Scientist: The target is a STAS/SEC14 domain-containing protein from Aliiglaciecola, with this sequence: MSYRITVKDNLLHLQYIGYVNGLQVMQVINDPGFLPNLKKVDRAIFDFSNTDEVDLSFEEVKSFGTLGMVESNFIDSLHIIIILSSEAGRARAQHYVDATGTGKWKFDLVLTMQEAMQCFEK

The starting binder is a nanobody, numbered sequentially along its chain: EVQLVESGGGLVQAGGSLRLSCAASGSILNALVVGWYRQAPGKQRVVVASILLPTLTLYSNSVKGRFTISRDNAKNTVYLQMNSLKPEDTAVYYCWLLMENLKEYWGQGTQVTVSS

A model of the two together, with the target as the first chain:
């Protein structure tokens, strides 16, 4: 299980690779390349397209979304695109978005990087 | 500002137990995440156990069933009970808090050494 964080042109790209579980998400949250850079960008991609399995329970996803709600009070005007591993993951990703709630963040759920870049053009 | 001081580390025989404490200089009631991390020689620092929000606990597979994270908000202290210790558990253990204002705090670490 691994991930890669890159920042370019006011866009943070968080790419999960292989197997993903709640511990890997916690490792990302603590990574010095994540929250400090998320505060500096206006766009982010949470990219699950190169994952083999996403092992996140409903409870875990809601907890991470609630954390996102708190973060949105301190990270202004962020547009987040979630690239799903498959259409089957849409409901789980939507639970994260719903738990983040009415914060300042805008979300789109897509299946490809091409769709993600098109969302930023709207 | 919150300062964190870990204690309870030391040298212990395999199969033994230790209880780590992380005393905070201020209230931890508003901590979004509390956690214990460890760093073995030559390795990156990795999460061992965490409490996310009031009820969600997460453990690495290597410690599940042997370690227990807990928090005592009245004492502003986070604990890690470590049972059935193995030589592979040898590391510096760090306490970490993410507060509701998104500030994070680390302790200076406590050494745990498990001899075979």

Where do they meet?

Colleague: On a largely helical face of the target. The binder's CDR1 touches target M26, L67 and V70; CDR2 covers G22, E59, E60, S63 and F64; CDR3 reaches M26, N30, E71 and F74; and the framework meets L23, Q27 and N30. Every structure here, and every gain, loss or tie, is a computational estimate rather than a measurement.

Scientist: Take Y59N, in the binder's CDR2, where the tyrosine only grazes target L23. Is it harmful or helpful?

Colleague: Neither, the predictions suggest, so the starting design remains the current lead. N59 makes no lasting contact, and the ring probably contributes little.

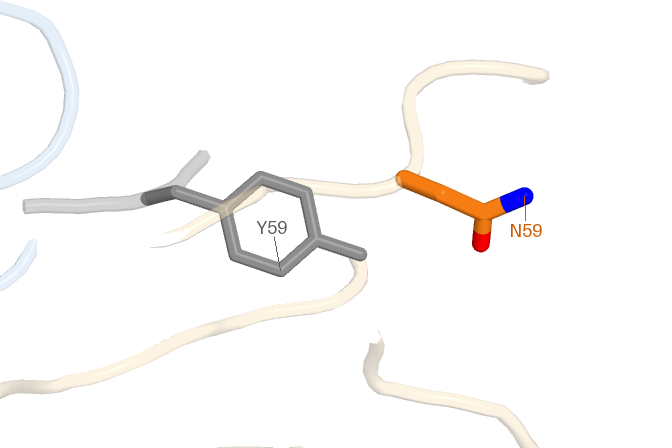
Y59N, with the old binder overlaid on the new pose; close-ups show old side chains gray, new ones orange and target residues blue, though none is near enough here. Here and below, any dashes link polar atoms that lie close in one sampled model; some don't hold up in repeat predictions, and the text doesn't count them.

Scientist: In CDR2, L52 rests on target S63 and F64, and L58 on G22 and E60. In which direction does L52Y/L58M push binding?

Colleague: Sharply downward, by prediction. No reliable pose emerges. Either change might disturb the leucines' fit against the helices.

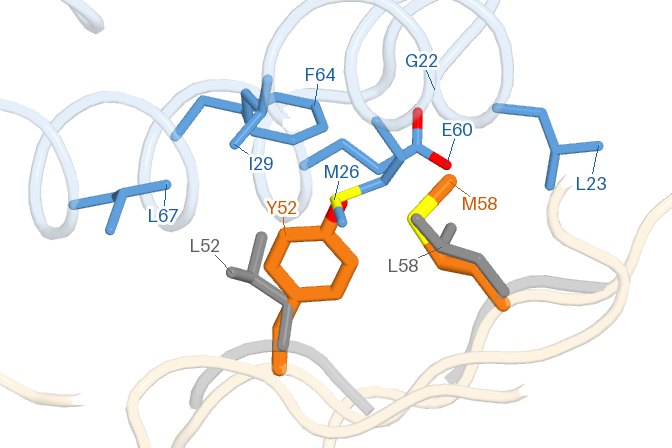
L52Y/L58M overlaid on the earlier pose, near target G22, M26, E60 and F64.

Scientist: Is L58N/Y59A harmful or helpful to the complex? It replaces that same L58 and its neighbor beside target L23.

Colleague: Harmful, as modelled, and the pose is again uncertain. Since Y59N is tolerated, I suspect the loss of nonpolar bulk at 58, though alanine at 59 could contribute.

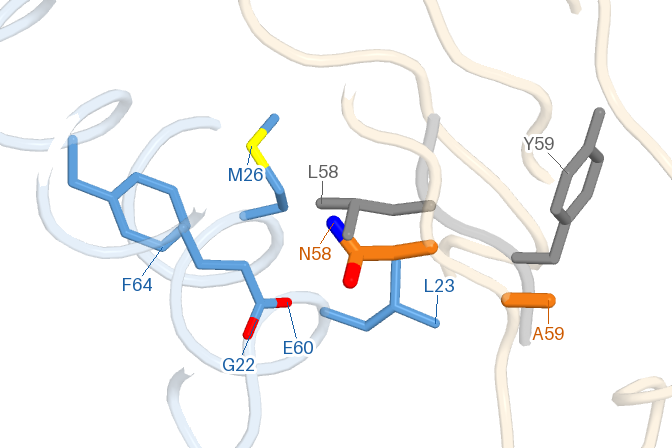
L58N/Y59A near target G22, L23 and E60.

Scientist: L52Y/L102I pairs the tyrosine over target S63 and F64 with a change in CDR3, where L102 lies against target E71 and F74. Does it hurt or help?

Colleague: It is predicted to hurt badly, leaving no dependable pose. Both mutants containing Y52 fare poorly, but neither isolates it.

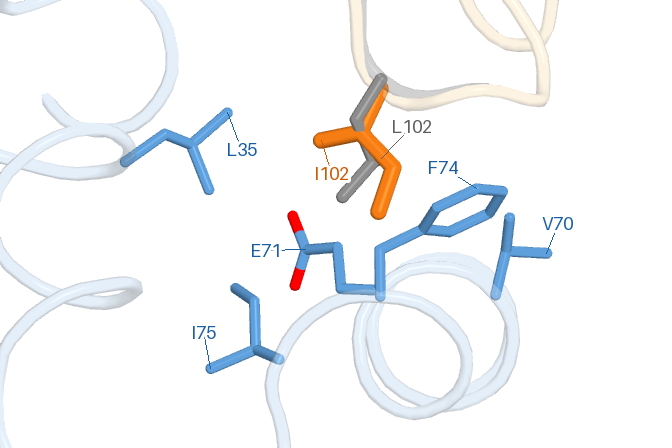
L102I overlaid on the earlier pose, near target L35, E71 and F74.

Scientist: Which way does L52W/L53W move binding? Beside L52 and its S63 and F64 contacts, L53 just brushes target S63 and T66.

Colleague: Nowhere; computed binding stays about level, and the current lead stands. W52 adds target M26, I29 and L67, while W53 only skims S63. Binder Y37, V47 and S50 gain M26, but L32 loses L67 and N101 loses F74, so the gains and losses may cancel.

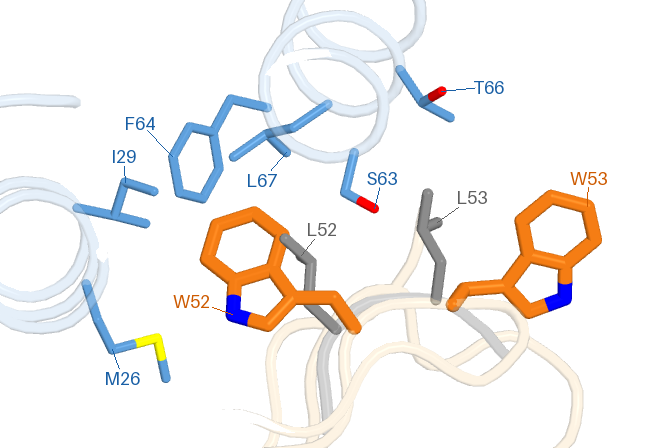
L52W/L53W near target M26, I29, S63, F64 and L67.

Scientist: S50 in CDR2 hardly reaches target M26, while L102 sits on E71 and F74. What does S50E/L102Y do to the complex?

Colleague: It does severe harm in the prediction, and the binder cannot be placed with confidence. A charge beside nonpolar M26 could be costly, as could a bulky ring at 102.

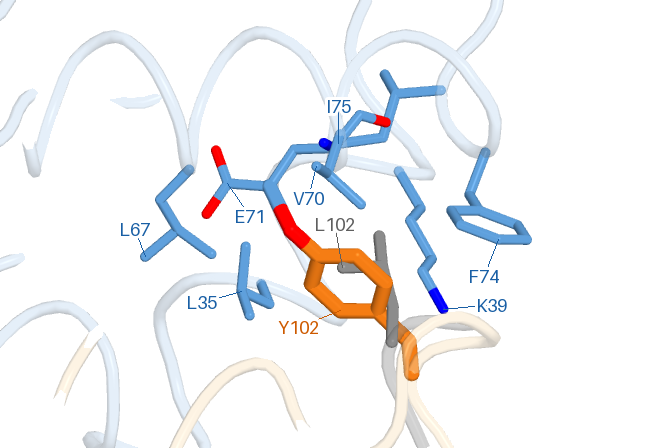
L102Y near target L35, K39, E71 and F74.

Scientist: L98 in CDR3 makes only glancing contact with target I29, L35 and L67. Is L98Y harmful or helpful?

Colleague: Helpful, according to the predictions, and this mutant becomes the current lead. Y98 settles against all three and hydrogen-bonds to target E71, although binder N101 loses F74. The ring seems to fill a hydrophobic space that leucine leaves loose, with its hydroxyl reaching a polar partner.

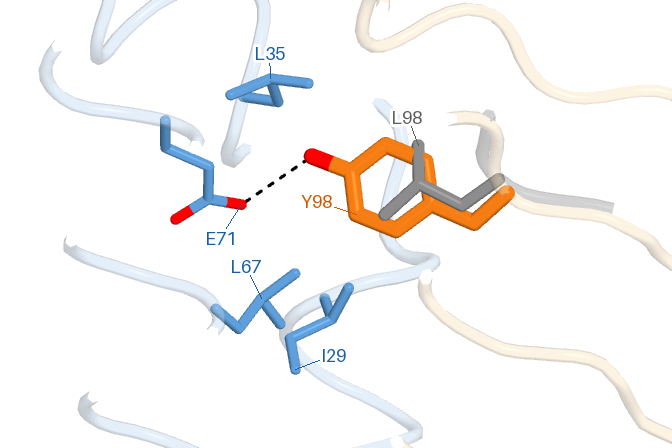
L98Y among target I29, L35, L67 and E71.

Scientist: In that design, CDR3's E100 skims target V70 and F74, and L102 contacts L35, E71 and F74. Where does E100F/L102V send binding?

Colleague: Downward, as computed. F100 rests on V70, but V102 keeps only E71 and F74. The shorter reach at 102 may outweigh the added ring.

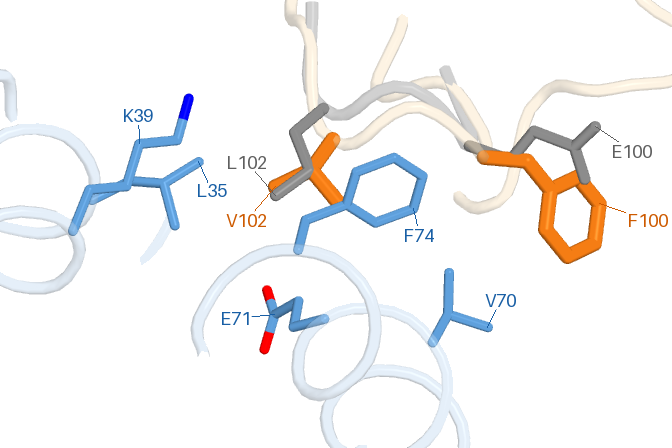
E100F/L102V near target L35, V70, E71 and F74.

Scientist: E100N/E104Q replaces that lightly touching E100 and also CDR3's E104, which hydrogen-bonds to target N30. Is it harmful or helpful to the complex?

Colleague: Very helpful, by prediction, so both changes enter the current lead. N100 still only skims V70 and F74. Q104 keeps the N30 bond and adds one to the backbone of target I29, as an amide can donate to a carbonyl where a carboxylate cannot. Shedding negative charge near target E71 may also help, so neither change gets sole credit.

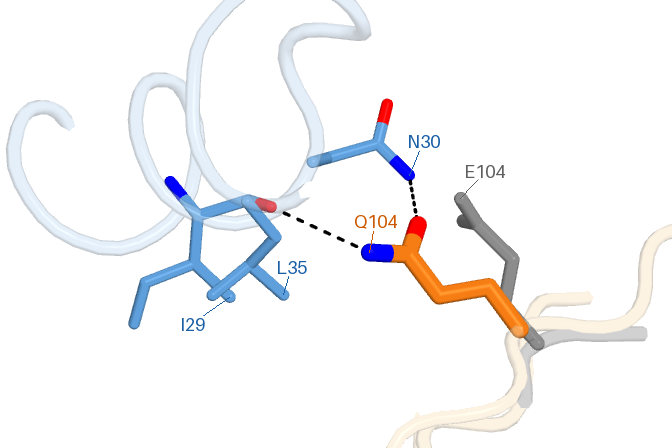
E104Q near target I29, N30 and L35.

Scientist: CDR3's W96 covers target M26 and N30, and L102 now touches E71, F74 and I75. Does W96F/L102H help or hurt?

Colleague: The predictions say it hurts greatly. H102 hydrogen-bonds to target K39 and E71, and binder Y37 to N30, but F96 loses M26 and Q104 loses its N30 bond. The new polar contacts apparently fail to compensate.

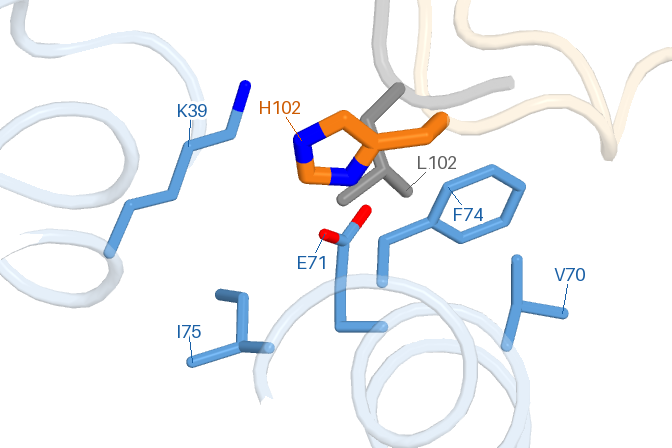
L102H near target K39, E71, F74 and I75.

Scientist: And Y59W alone, where the tyrosine still grazes target L23? Does binding rise or fall?

Colleague: It is expected to fall. W59 grazes L23 just as lightly, so the contacts don't explain why.

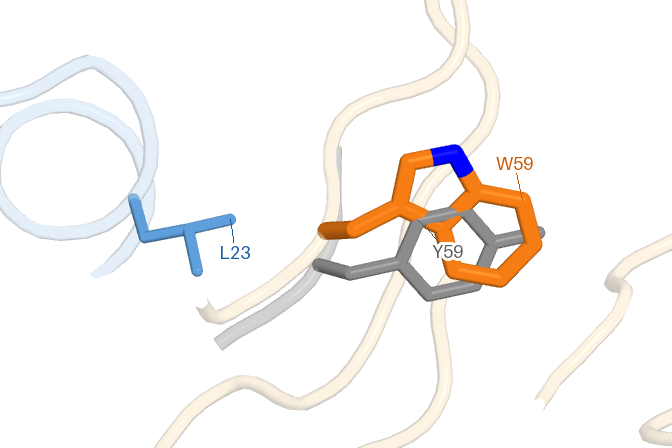
Y59W beside target L23.

Scientist: L52 now lies on target M26, S63 and F64, while Y98 touches I29 and L35 and bonds to E71. How does the complex fare with L52N/Y98T?

Colleague: Worse, as modelled. N52 hydrogen-bonds to S63 but gives up F64, and T98 scarcely reaches I29 and L35, with no bond to E71. Both changes seem to sacrifice hydrophobic coverage.

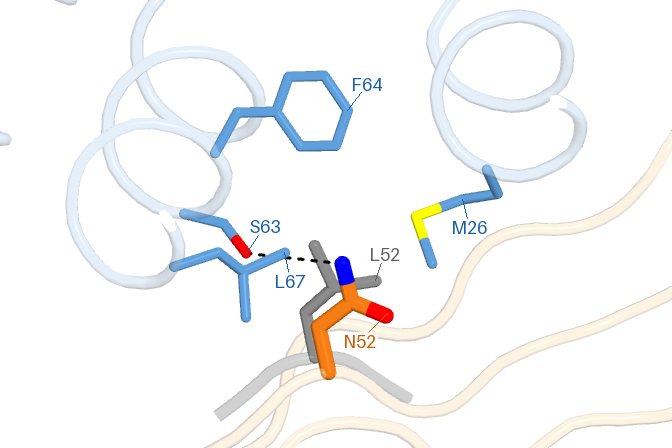
L52N near target M26, S63 and F64.

Scientist: Is L52W/L102H harmful or helpful? It replaces the leucine on target M26, S63 and F64 and the one on E71, F74 and I75.

Colleague: Very harmful, the predictions indicate. W52 adds I29 and L67, and H102 bonds to E71 but loses I75. Binder L32 and V33 lose L67, and R45 loses its backbone bond to Q27. W52 is tolerated in an earlier pairing, so suspicion leans toward H102.

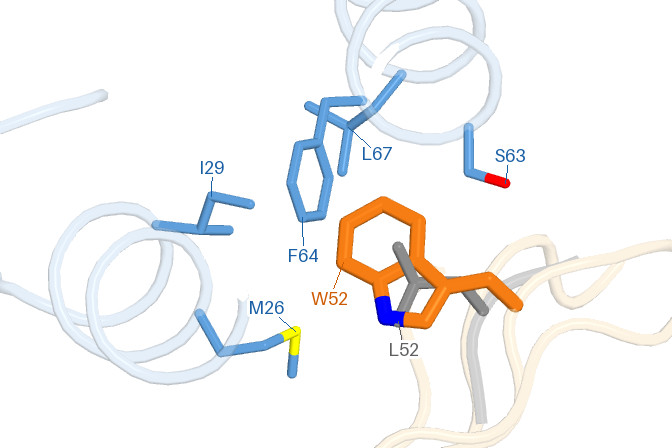
L52W near target M26, I29, F64 and L67.

Scientist: Y59W/L102Q alters the tyrosine by target L23 and that same L102. In which direction does it push binding?

Colleague: Steeply downward in the prediction, further than Y59W alone, which implicates L102Q. W59 still grazes L23. Q102 bonds to target K39 and E71 but loses I75, while binder Y98 and Q104 lose their hold on I29. A polar side chain here may unsettle the neighboring CDR3 contacts.

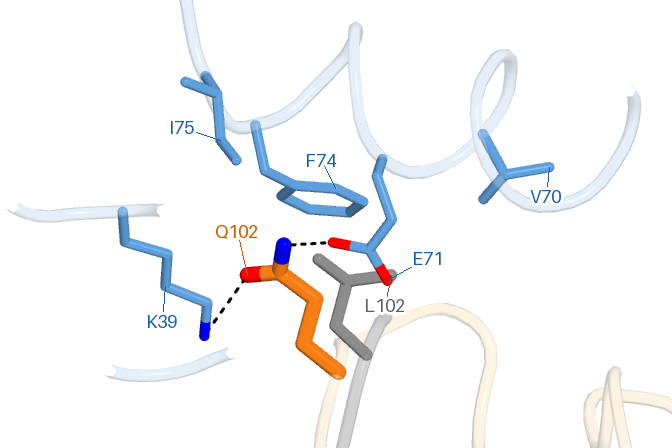
L102Q near target K39, E71, F74 and I75.

Scientist: The binder's L29, in CDR1, has no stable target contact, and L53 only brushes target S63. Is L29S/L53P harmful or helpful to the complex?

Colleague: Helpful, as computed, and the pair joins the current lead. P53 nestles against target T66 and L67, its backbone hydrogen-bonding to S63, and binder V47 gains packing on Q27. Proline may hold CDR2 in a shape that suits the helix. S29 makes no steady contact, though it could help indirectly.

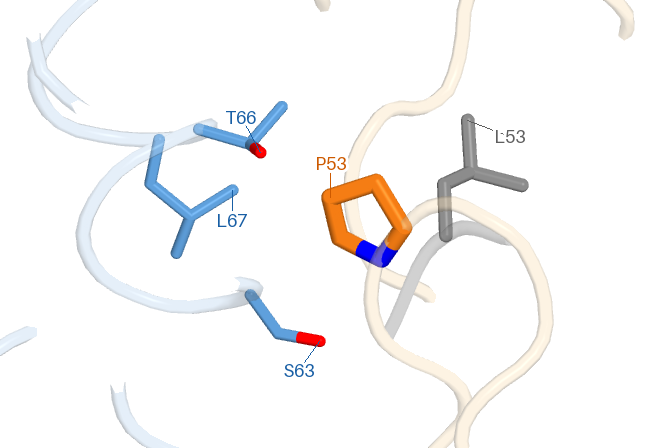
L53P against target S63, T66 and L67.

Scientist: P53A/L58H replaces that proline on target S63, T66 and L67, plus the leucine on G22 and E60. Does it hurt or help?

Colleague: It is predicted to hurt a great deal. H58 touches G22 and L23 and bonds to E60, but A53 has no lasting contact, and binder V33 loses L67. Losing the proline's fit is a plausible cause, although histidine may share the blame.

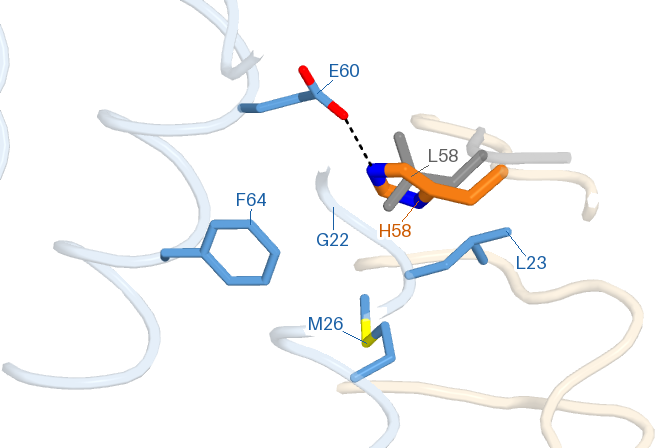
L58H near target G22, L23 and E60.

Scientist: CDR2's L56 leans on target E59 and E60. Which way does P53Q/L56Q, which also replaces the proline on the S63 helix, move binding?

Colleague: Downward, by the estimates. Q53 merely brushes S63, Q56 shifts to E60 and S63, and binder N101 loses F74. Here too, the loss may reflect giving up T66 and L67.

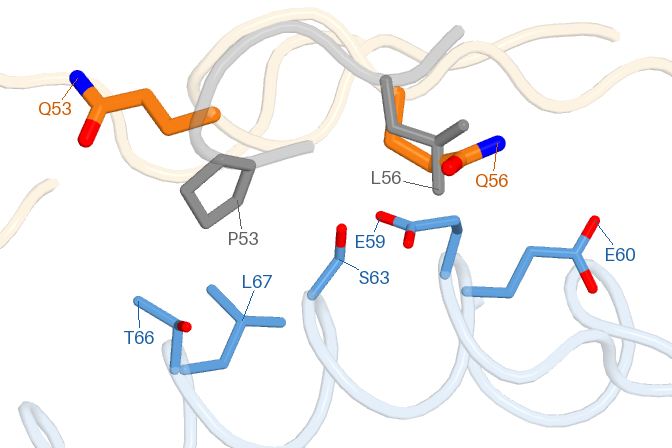
P53Q/L56Q near target E59, E60, S63, T66 and L67.

Scientist: With L56 on target E59 and E60, and CDR3's N101 on F74, is L56E/N101I good or bad for the complex?

Colleague: Very bad, as modelled. I101 spreads over target L35, K39, F74 and I75, but E56 puts a negative charge beside E60. Binder V33 also loses M26, and W96 and Y98 lose I29. Repulsion is a likely contributor, though I101 may also displace its neighbors.

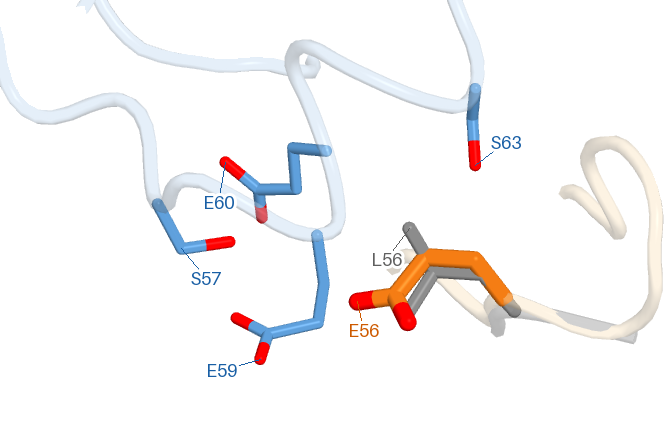
L56E near target E59, E60 and S63.

Scientist: Which design comes out best overall?

Colleague: The one carrying L29S/L53P/L98Y/E100N/E104Q, with a confidently modelled interface and far better predicted binding than the start: EVQLVESGGGLVQAGGSLRLSCAASGSISNALVVGWYRQAPGKQRVVVASILPPTLTLYSNSVKGRFTISRDNAKNTVYLQMNSLKPEDTAVYYCWLYMNNLKQYWGQGTQVTVSS

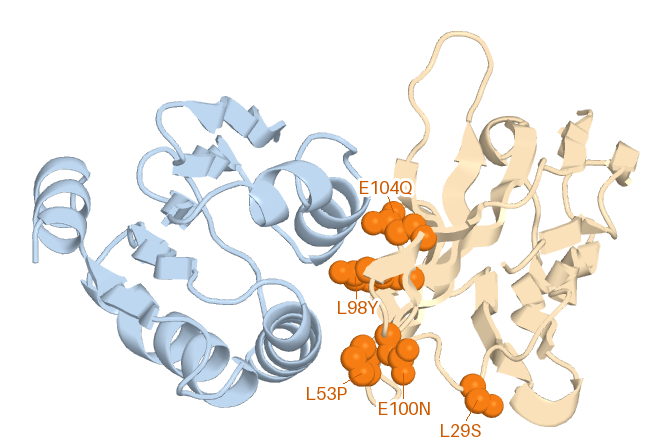
The final complex, with the target pale blue, the binder pale orange and side chains that differ from the start as orange spheres.

Scientist: So what does this target want from a binder?

Colleague: The predictions favor close nonpolar packing along its helices, supported by well-placed hydrogen bonds. In CDR3, that means tyrosine at 98 against target I29, L35 and E71, tryptophan at 96 over M26 and N30, leucine at 102 on F74 and I75, and neutral amides at 100 and 104. In CDR2, they favor proline at 53 against T66 and L67, with leucines at 52, 56 and 58. Binder L32 and V33 cover L67, while framework Y37, R45, V47 and W106 hold the stretch from L23 to N30.

They argue against an acid near target E60, tryptophan at binder position 59, and trading snug nonpolar contacts for polar ones, especially at 102. Most of these preferences come from paired changes, so the clearest single gain is the tyrosine at 98.